Target, a glyoxalase from Streptomyces lydicus: MTVLKTYARLWTEDLDRALPLLQQLTGAQLDLRLAFQDVELAALGNFLVIAGPAEERAKYAHASATVVVEDLDDLQTTLKAADATVTTPATAGPTGRFLYARHVDGAEIEYVEWAPELRRRLLGR

Starting nanobody, numbered sequentially along its chain: EVQLVESGGGLVQTGDSLRLSCAASGSAFDFAFSAWFRQAPGKQRELVARVSTNRKAEYADFAKVRFTISRDTAKQTVYLQMSSLRPEDTAVYYCAVHLLTDDYWGQGTQVTVSS

Here is the predicted structure of the unmutated complex.
């Protein structure tokens, strides 16, 4: 299986203001909370909340989802075969590796491969 | 694994300033929320200040005017600048870091403010 988890992206000014409703709606506990560049990020249920000043969170608005995959190299091969464009090459990030790709239909998605220890912690496998 | 070592505590007089430091092993602060907590004898541990990015620091009410949290990512260090210290600031001060799914704590450093 290529896809392990999908997060819908949400953009807000204040992370702590946004999280209570999402916790109520999902019944979930927070998966992750981190600071990256000039935004704060929280993963909860199937939401990725991106918080910060409008100019900073706007840098993330081009992608509609964050999709966790088992193997980013296999994903890249599949994306190239489907004529998708890698718009940000595979890069080391706080949870492992990530890239951005634009599909032929215009959708842009962040694809993430979690470090093995984090994947095991969050998914049990 | 993250290890945190606080320093800078000590005995001072009312009105003095102190700067606490918390040094982390590894790249603990690149993606982390960093905080200072304090615990006075017989009291619950309470948040003093928290910082996650260069633009977002939060302070407890008692700290908003007199204390400043900051961090130096290159040195992997978070600081608490305390000014206009009062006897009621006497406590053990703890550095804390939240990194992804995990919380890490230092051993604490004693601050004692005499009249």
């Amino acid at each position: 299986m290529t896809v392990l988890k999908t997060y819908a992206r949400l953009w807000t000014e204040d992370l702590d203001r946004a999280l209570p409703l999402l916790q109520q709606l999902t019944g979930a506990q927070l998966d992750l909370r981190l600071a990256f560049q000039d935004v704060e990020l929280a993963a909860l249920g199937n939401f990725l909340v991106i918080a910060g000043p409008a100019e900073e969170r706007a840098k993330y608005a081009h992608a509609s989802a964050t999709v966790v995959v088992e193997d980013l190299d296999d994903l890249q091969t599949t994306l190239k075969a489907a004529d998708a464009t890698v718009t940000t090459p595979a890069t080391a990030g706080p949870t492992g590796r990530f890239l951005y790709a634009r599909h032929v239909d215009g959708a842009e998605i962040e694809y993430v491969e979690w470090a093995p220890e984090l994947r095991r912690r969050l998914l049990g496998r | 694994e993250v290890q945190l070592v606080e320093s800078g505590g000590g005995l001072v007089q009312t009105g003095d300033s102190l700067r606490l430091s918390c040094a982390a092993s590894g790249s603990a602060f690149d993606f982390a929320f960093s905080a200072w907590f304090r615990q006075a004898p017989g009291k619950q541990r309470e948040l003093v200040a928290r910082v996650s990015t260069n633009r977002k620091a939060e302070y407890a009410d008692f700290a908003k005017v007199r204390f400043t949290i900051s961090r130096d990512t290159a040195k992997q260090t978070v600081y608490l600048q305390m000014s206009s210290l009062r006897p009621e600031d006497t406590a053990v001060y703890y550095c804390a870091v939240h990194l992804l799914t995990d919380d890490y704590w230092g051993q604490g450093t004693q601050v004692t403010v005499s009249s």

The site centers on the target's Arg33–Phe36 strand, with acidic Asp14, Asp16 and Glu40 nearby, along with the Pro94 loop and a helix bearing Arg121. All structures and binding effects here come from computer models, not measurements. Each variant is built on the incumbent, the best design so far, and its substitutions are kept only if it takes over.

Does Thr53Val tend to improve or spoil binding?

Result: It is predicted to spoil it. Binder Thr53, in CDR2, only grazes the target's Ala35 and Gln37–Val39, yet valine leaves no reliable pose. Such faint contacts do not explain the loss.

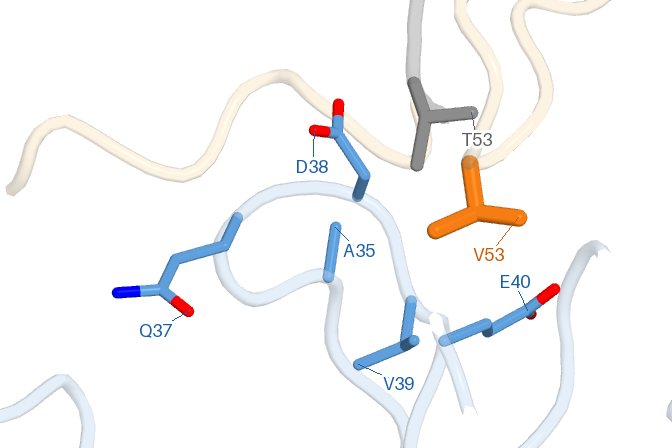
Thr53Val near target Ala35 and Gln37–Glu40, with old side chains gray, new ones orange and target residues blue. Only one of the repeated predictions is pictured each time, with dashes for its possible hydrogen bonds; the discussion ignores those that don't recur across predictions.

How does Ser52Lys/Lys56Gly compare with the incumbent?

Result: It probably underperforms. In CDR2, Ser52 hydrogen-bonds to target Glu40, and Lys56 forms salt bridges with target Asp14 and Glu40. The variant has no dependable pose. Losing those bridges may matter, but the substitutions are not tested separately.

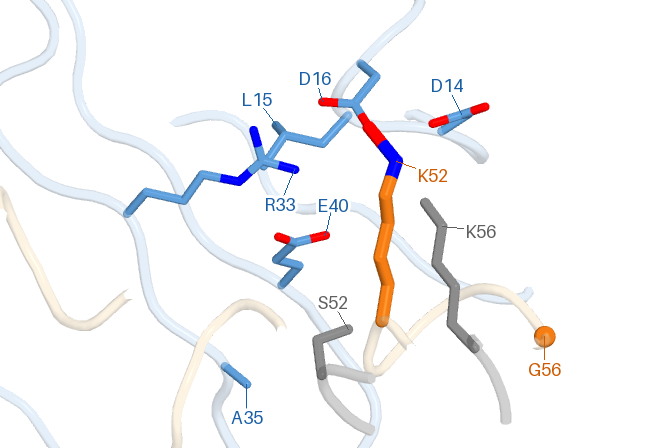
Ser52Lys/Lys56Gly near target Asp14, Asp16 and Glu40.

How does Phe29Tyr rate as a modification?

Result: Neutral, most likely. Phe29, in CDR1, has no lasting contact, whereas tyrosine rests on target Gly93 and Pro94 and hydrogen-bonds to the Gly93 backbone. The pose shifts: binder Ala32 and Thr53 meet the target strand, but binder Phe31 loses its packing and backbone bond. Gains and losses seem to cancel.

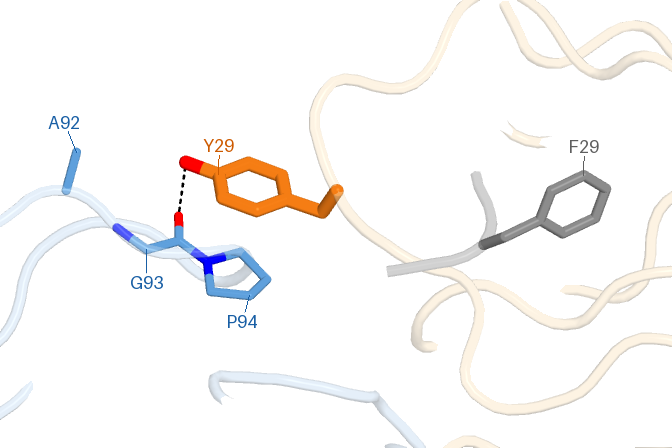
Phe29Tyr beside target Ala92–Pro94, with the old binder laid onto the new pose.

Is Leu100Arg likely to help or hinder binding?

Result: The prediction is that it hinders. Leu100, in CDR3, lies against target Leu34 and shares a backbone hydrogen bond with target Arg33. Arginine yields no convincing pose, perhaps because a charge suits this nonpolar contact poorly.

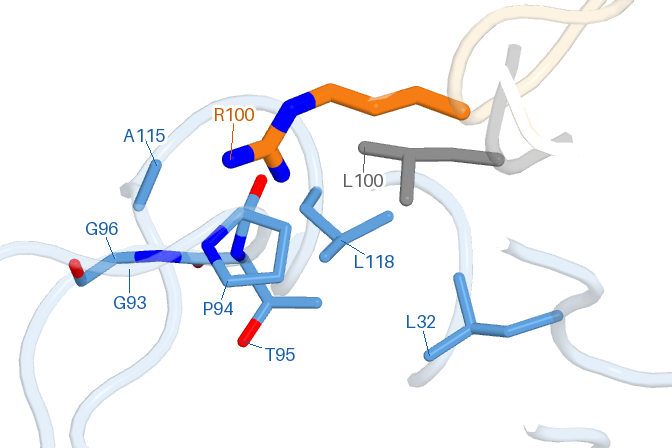
Leu100Arg near target Leu32, Pro94 and Leu118, with the variant laid onto the earlier pose.

How does Phe33Trp measure up to the incumbent?

Result: It probably falls short. The binder's Phe33, in CDR1, sits against target Arg33, Leu34 and Glu40. With tryptophan the model finds no trustworthy placement, so the larger ring may not fit.

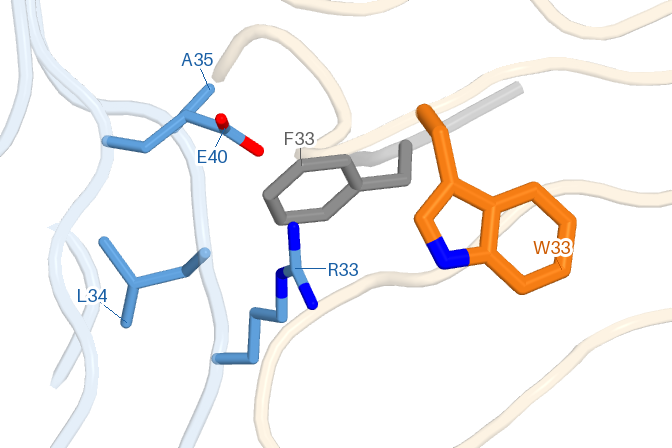
Phe33Trp facing target Arg33–Ala35 and Glu40.

What rating does Phe33Leu earn?

Result: Harmful, most likely. Leucine keeps the hydrophobic character, but it too lacks a reliable pose. With larger and smaller replacements both losing, the starting design seems to depend on phenylalanine's shape here.

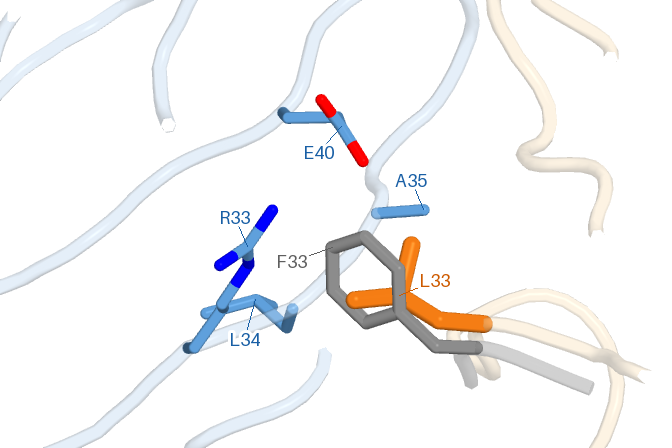
Phe33Leu facing target Arg33–Ala35 and Glu40.

Does Thr53Ser tend to strengthen or weaken binding?

Result: It is expected to weaken it. Serine keeps the hydroxyl that valine lacks, yet again no pose is dependable. Threonine's light touch on the target explains neither result; the starting pose may simply be fragile.

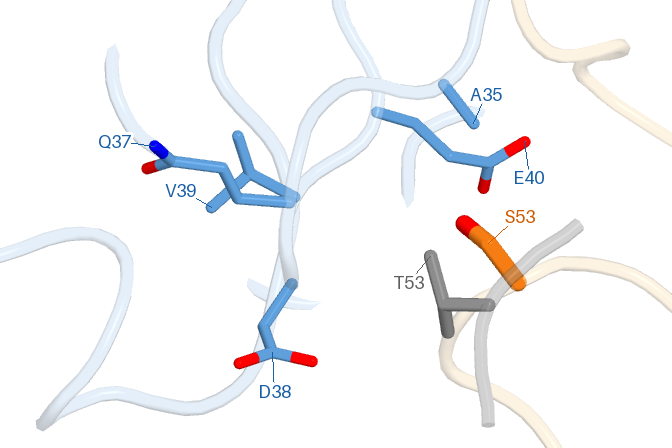
Thr53Ser near target Ala35 and Gln37–Glu40.

Where does Thr101Ser/Asp102Thr stand against the incumbent?

Result: Probably behind it. Both CDR3 residues engage target Arg121, Thr101 by a hydrogen bond and Asp102 by a salt bridge. The variant has no convincing pose. Removing the negative charge is a plausible cause, though it is not isolated.

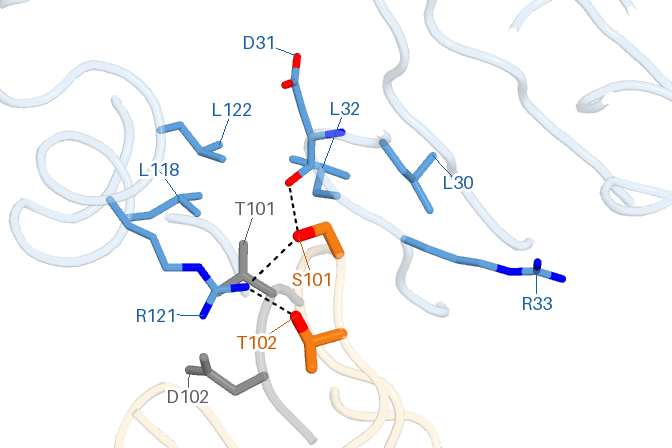
Thr101Ser/Asp102Thr near target Leu32, Leu118 and Arg121.

How should Ala32Phe/Thr101Ile be rated?

Result: Highly beneficial, most likely, and it becomes the incumbent. In CDR1, Ala32 only brushes target Ala35, while phenylalanine packs against target Leu15, Arg33, Leu34 and Glu40. Ile101 trades the hydrogen bond to target Arg121 for packing against that residue and target Leu32 and Leu118.

The pose shifts too. Binder Phe31 lets go, Phe29 settles on target Gly93 and Pro94, and binder Asn54 bonds to the backbone of target Asp38. Burying more nonpolar surface probably drives the gain, but the credit belongs to the pair.

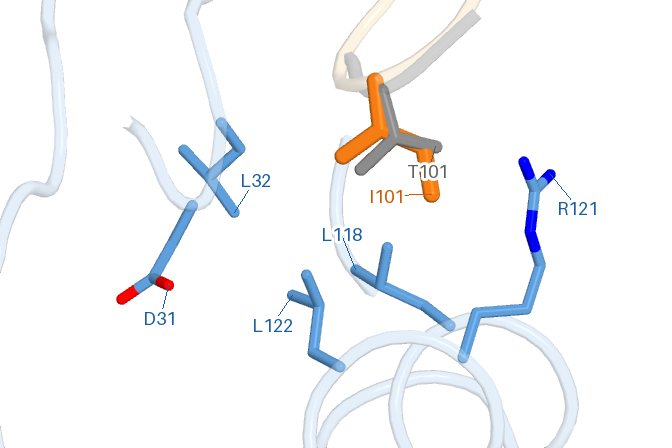
Thr101Ile among target Leu32, Leu118, Arg121 and Leu122.

Does Leu99Tyr tend to improve or spoil binding?

Result: It is predicted to improve it, and is carried forward. In CDR3, leucine skims target Arg33, and tyrosine only skims Arg33 and Pro94. Binder Ile101 gains contact with target Asp31, while binder Asn54 loses its contacts with target Glu40 and Ala51. The benefit may be indirect, through the loop's shape.

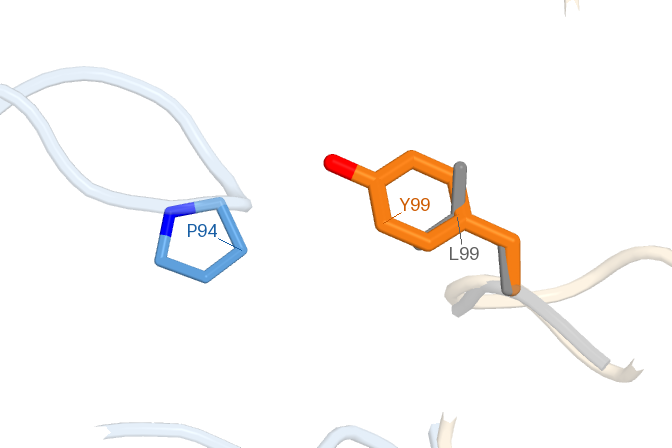
Leu99Tyr near target Pro94.

How does Phe29Tyr compare with this incumbent?

Result: It probably matches it. Either ring packs against target Phe36, Gly93 and Pro94, and the hydroxyl appears to add nothing.

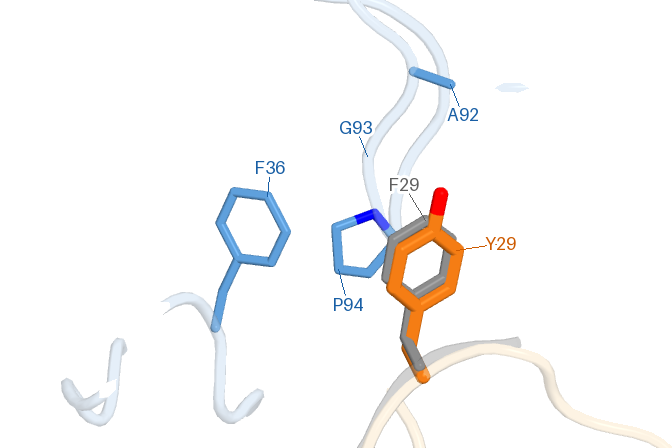
Phe29Tyr against target Phe36 and Ala92–Pro94.

How does Thr53Val rate on this background?

Result: Neutral, most likely. Threonine now packs against target Asp38 and makes a backbone hydrogen bond to target Glu40; valine leans on target Ala35 instead. A stronger interface elsewhere may let this design absorb a substitution that the starting one could not.

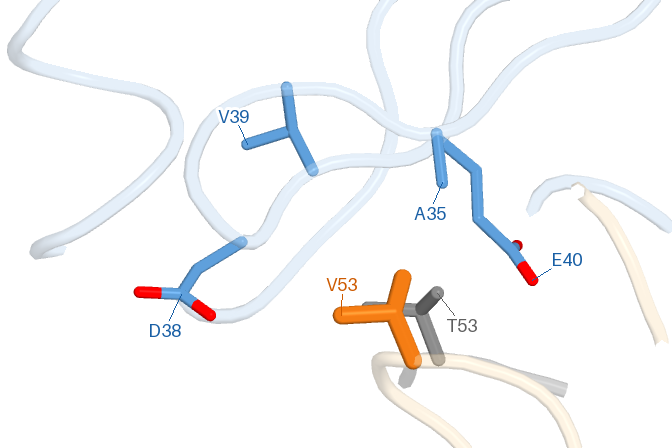
Thr53Val near target Ala35 and Asp38–Glu40.

Would Glu58Arg/His98Trp help or hinder binding?

Result: It is expected to hinder it severely. Binder Glu58, in CDR2, has no lasting contact, but His98, in CDR3, hydrogen-bonds to target Arg33 and the backbone of target Asp31. No reliable pose remains. The bulky tryptophan is the likelier cause, though neither substitution is tested alone.

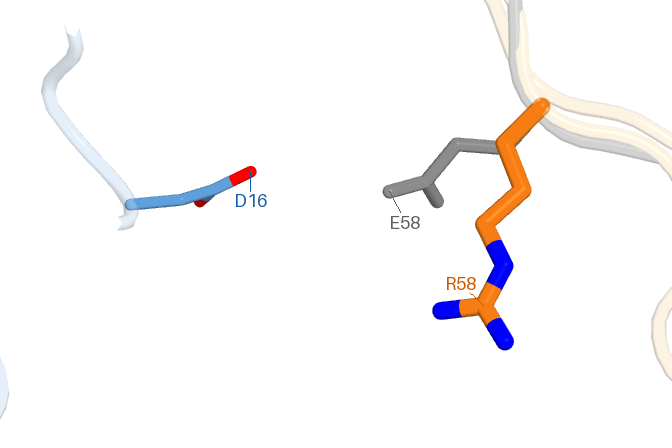
Glu58Arg near target Asp16, with the variant laid onto the earlier pose.

How does Asp30Asn fare against the incumbent?

Result: It probably ties. Charged or not, this CDR1 residue only grazes target Ala35. Binder Asn54 regains its contacts with target Glu40 and Ala51, without evident benefit.

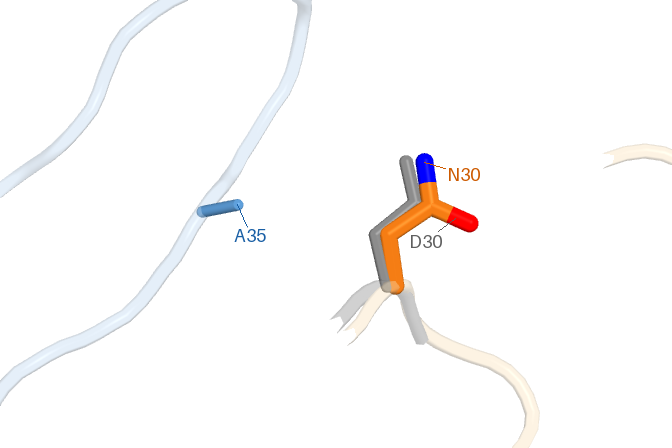
Asp30Asn near target Ala35.

What rating does Ser52Arg earn?

Result: Beneficial, most likely, and it joins the incumbent. Serine by now hardly reaches target Glu40, whereas arginine forms salt bridges with both target Asp16 and Glu40. Binder Arg55 gains a bridge to target Asp14, although Thr53 loses its backbone bond. A long, positive side chain appears to suit this acidic patch. The earlier lysine here came with Lys56Gly and a different pose, so it is no direct comparison.

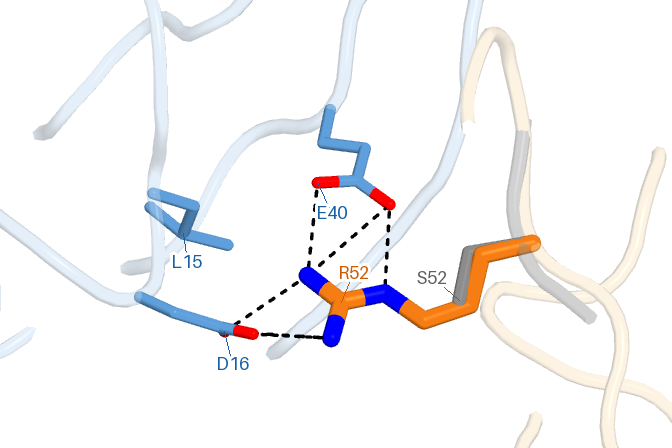
Ser52Arg beside target Leu15, Asp16 and Glu40.

Does Phe29Tyr/Tyr99Gly tend to strengthen or weaken binding?

Result: It is predicted to weaken it greatly. Tyr29 keeps only target Pro94 of its three partners, and position 99 remains barely in contact. Along CDR3, His98 loses its bond to target Arg33, Leu100 leaves target Leu32, and Ile101 leaves target Asp31. Since Phe29Tyr alone is neutral twice, suspicion falls on glycine, which may loosen the loop.

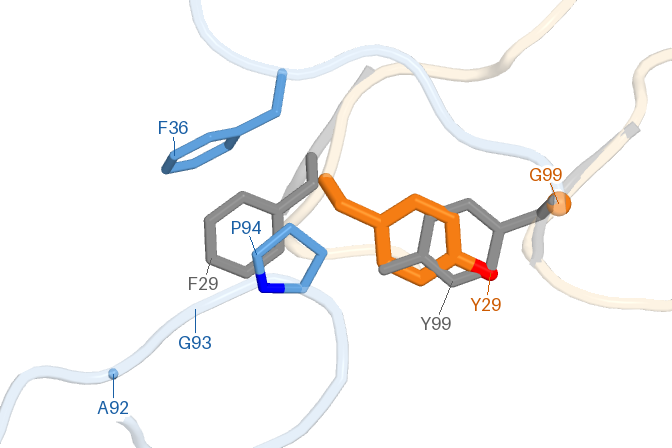
Phe29Tyr/Tyr99Gly near target Phe36 and Ala92–Pro94.

Where does Phe32Gln stand against the incumbent?

Result: Probably far behind. Glutamine still meets target Arg33 and Leu34 and hydrogen-bonds to Glu40, but it gives up target Leu15. Binder Arg52 loses its Glu40 bridge and sits near the like-charged target Arg33, while His98 and Leu100 each lose a contact. The ring seems to anchor its neighbors in a way that a polar side chain cannot.

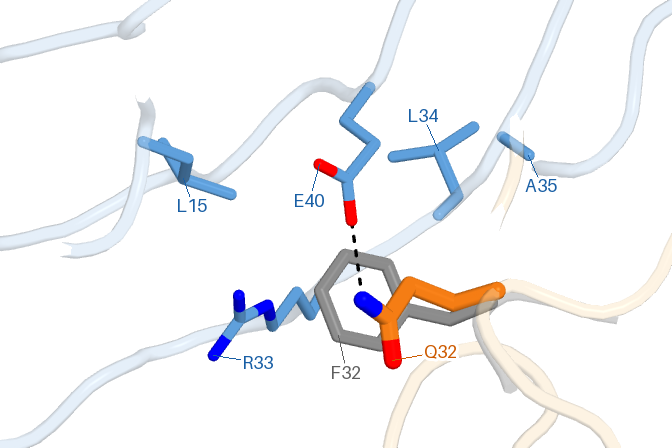
Phe32Gln among target Leu15, Arg33, Leu34 and Glu40.

How should Arg55His be rated?

Result: Neutral, most likely, so arginine stays. This CDR2 residue exchanges salt bridges with target Asp14, Asp16 and Glu40 for a hydrogen bond to Glu40. Binder Arg52 may already serve the acidic patch well enough.

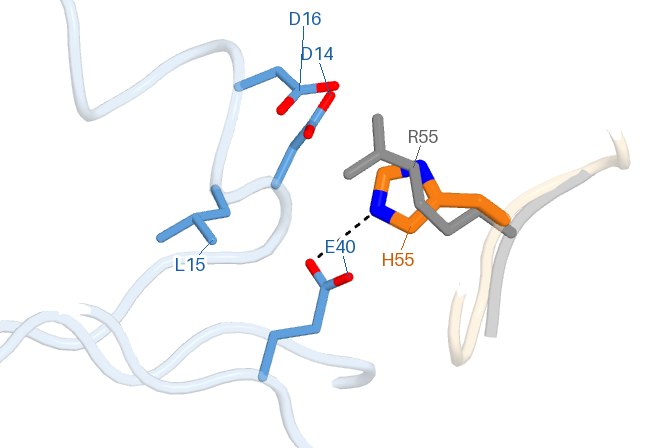
Arg55His near target Asp14, Asp16 and Glu40.

The best design overall carries Ala32Phe/Ser52Arg/Leu99Tyr/Thr101Ile. It has a confidently modeled interface and is predicted to bind far better than the start.

Final nanobody: EVQLVESGGGLVQTGDSLRLSCAASGSAFDFFFSAWFRQAPGKQRELVARVRTNRKAEYADFAKVRFTISRDTAKQTVYLQMSSLRPEDTAVYYCAVHYLIDDYWGQGTQVTVSS

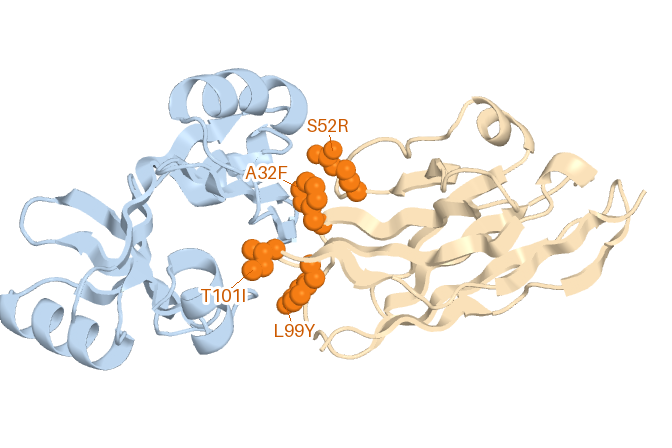
The final complex, with the target pale blue, the binder pale orange and side chains that differ from the start as orange spheres.

Against this target, the predictions favor nonpolar packing along the strand, with matched charges on either side. Binder Phe32 covers target Leu15 and Leu34, Leu100 packs beside its backbone bond to target Arg33, and Ile101 reaches target Leu32, Leu118 and Leu122. Phenylalanine or tyrosine at binder position 29 suits the target's Pro94 loop. Arg52 answers the target's acidic patch, Asp102 pairs with target Arg121, His98 bonds to target Arg33, and Tyr99 may support CDR3.

Positions 30, 53 and 55 tolerate the substitutions tried once the interface is stronger. The predictions argue against glutamine at 32 and, in the starting pose, arginine at 100 or resizing Phe33. Less directly, from paired substitutions, they warn against tryptophan at 98, glycine at 99 and removing the charges at 56 or 102.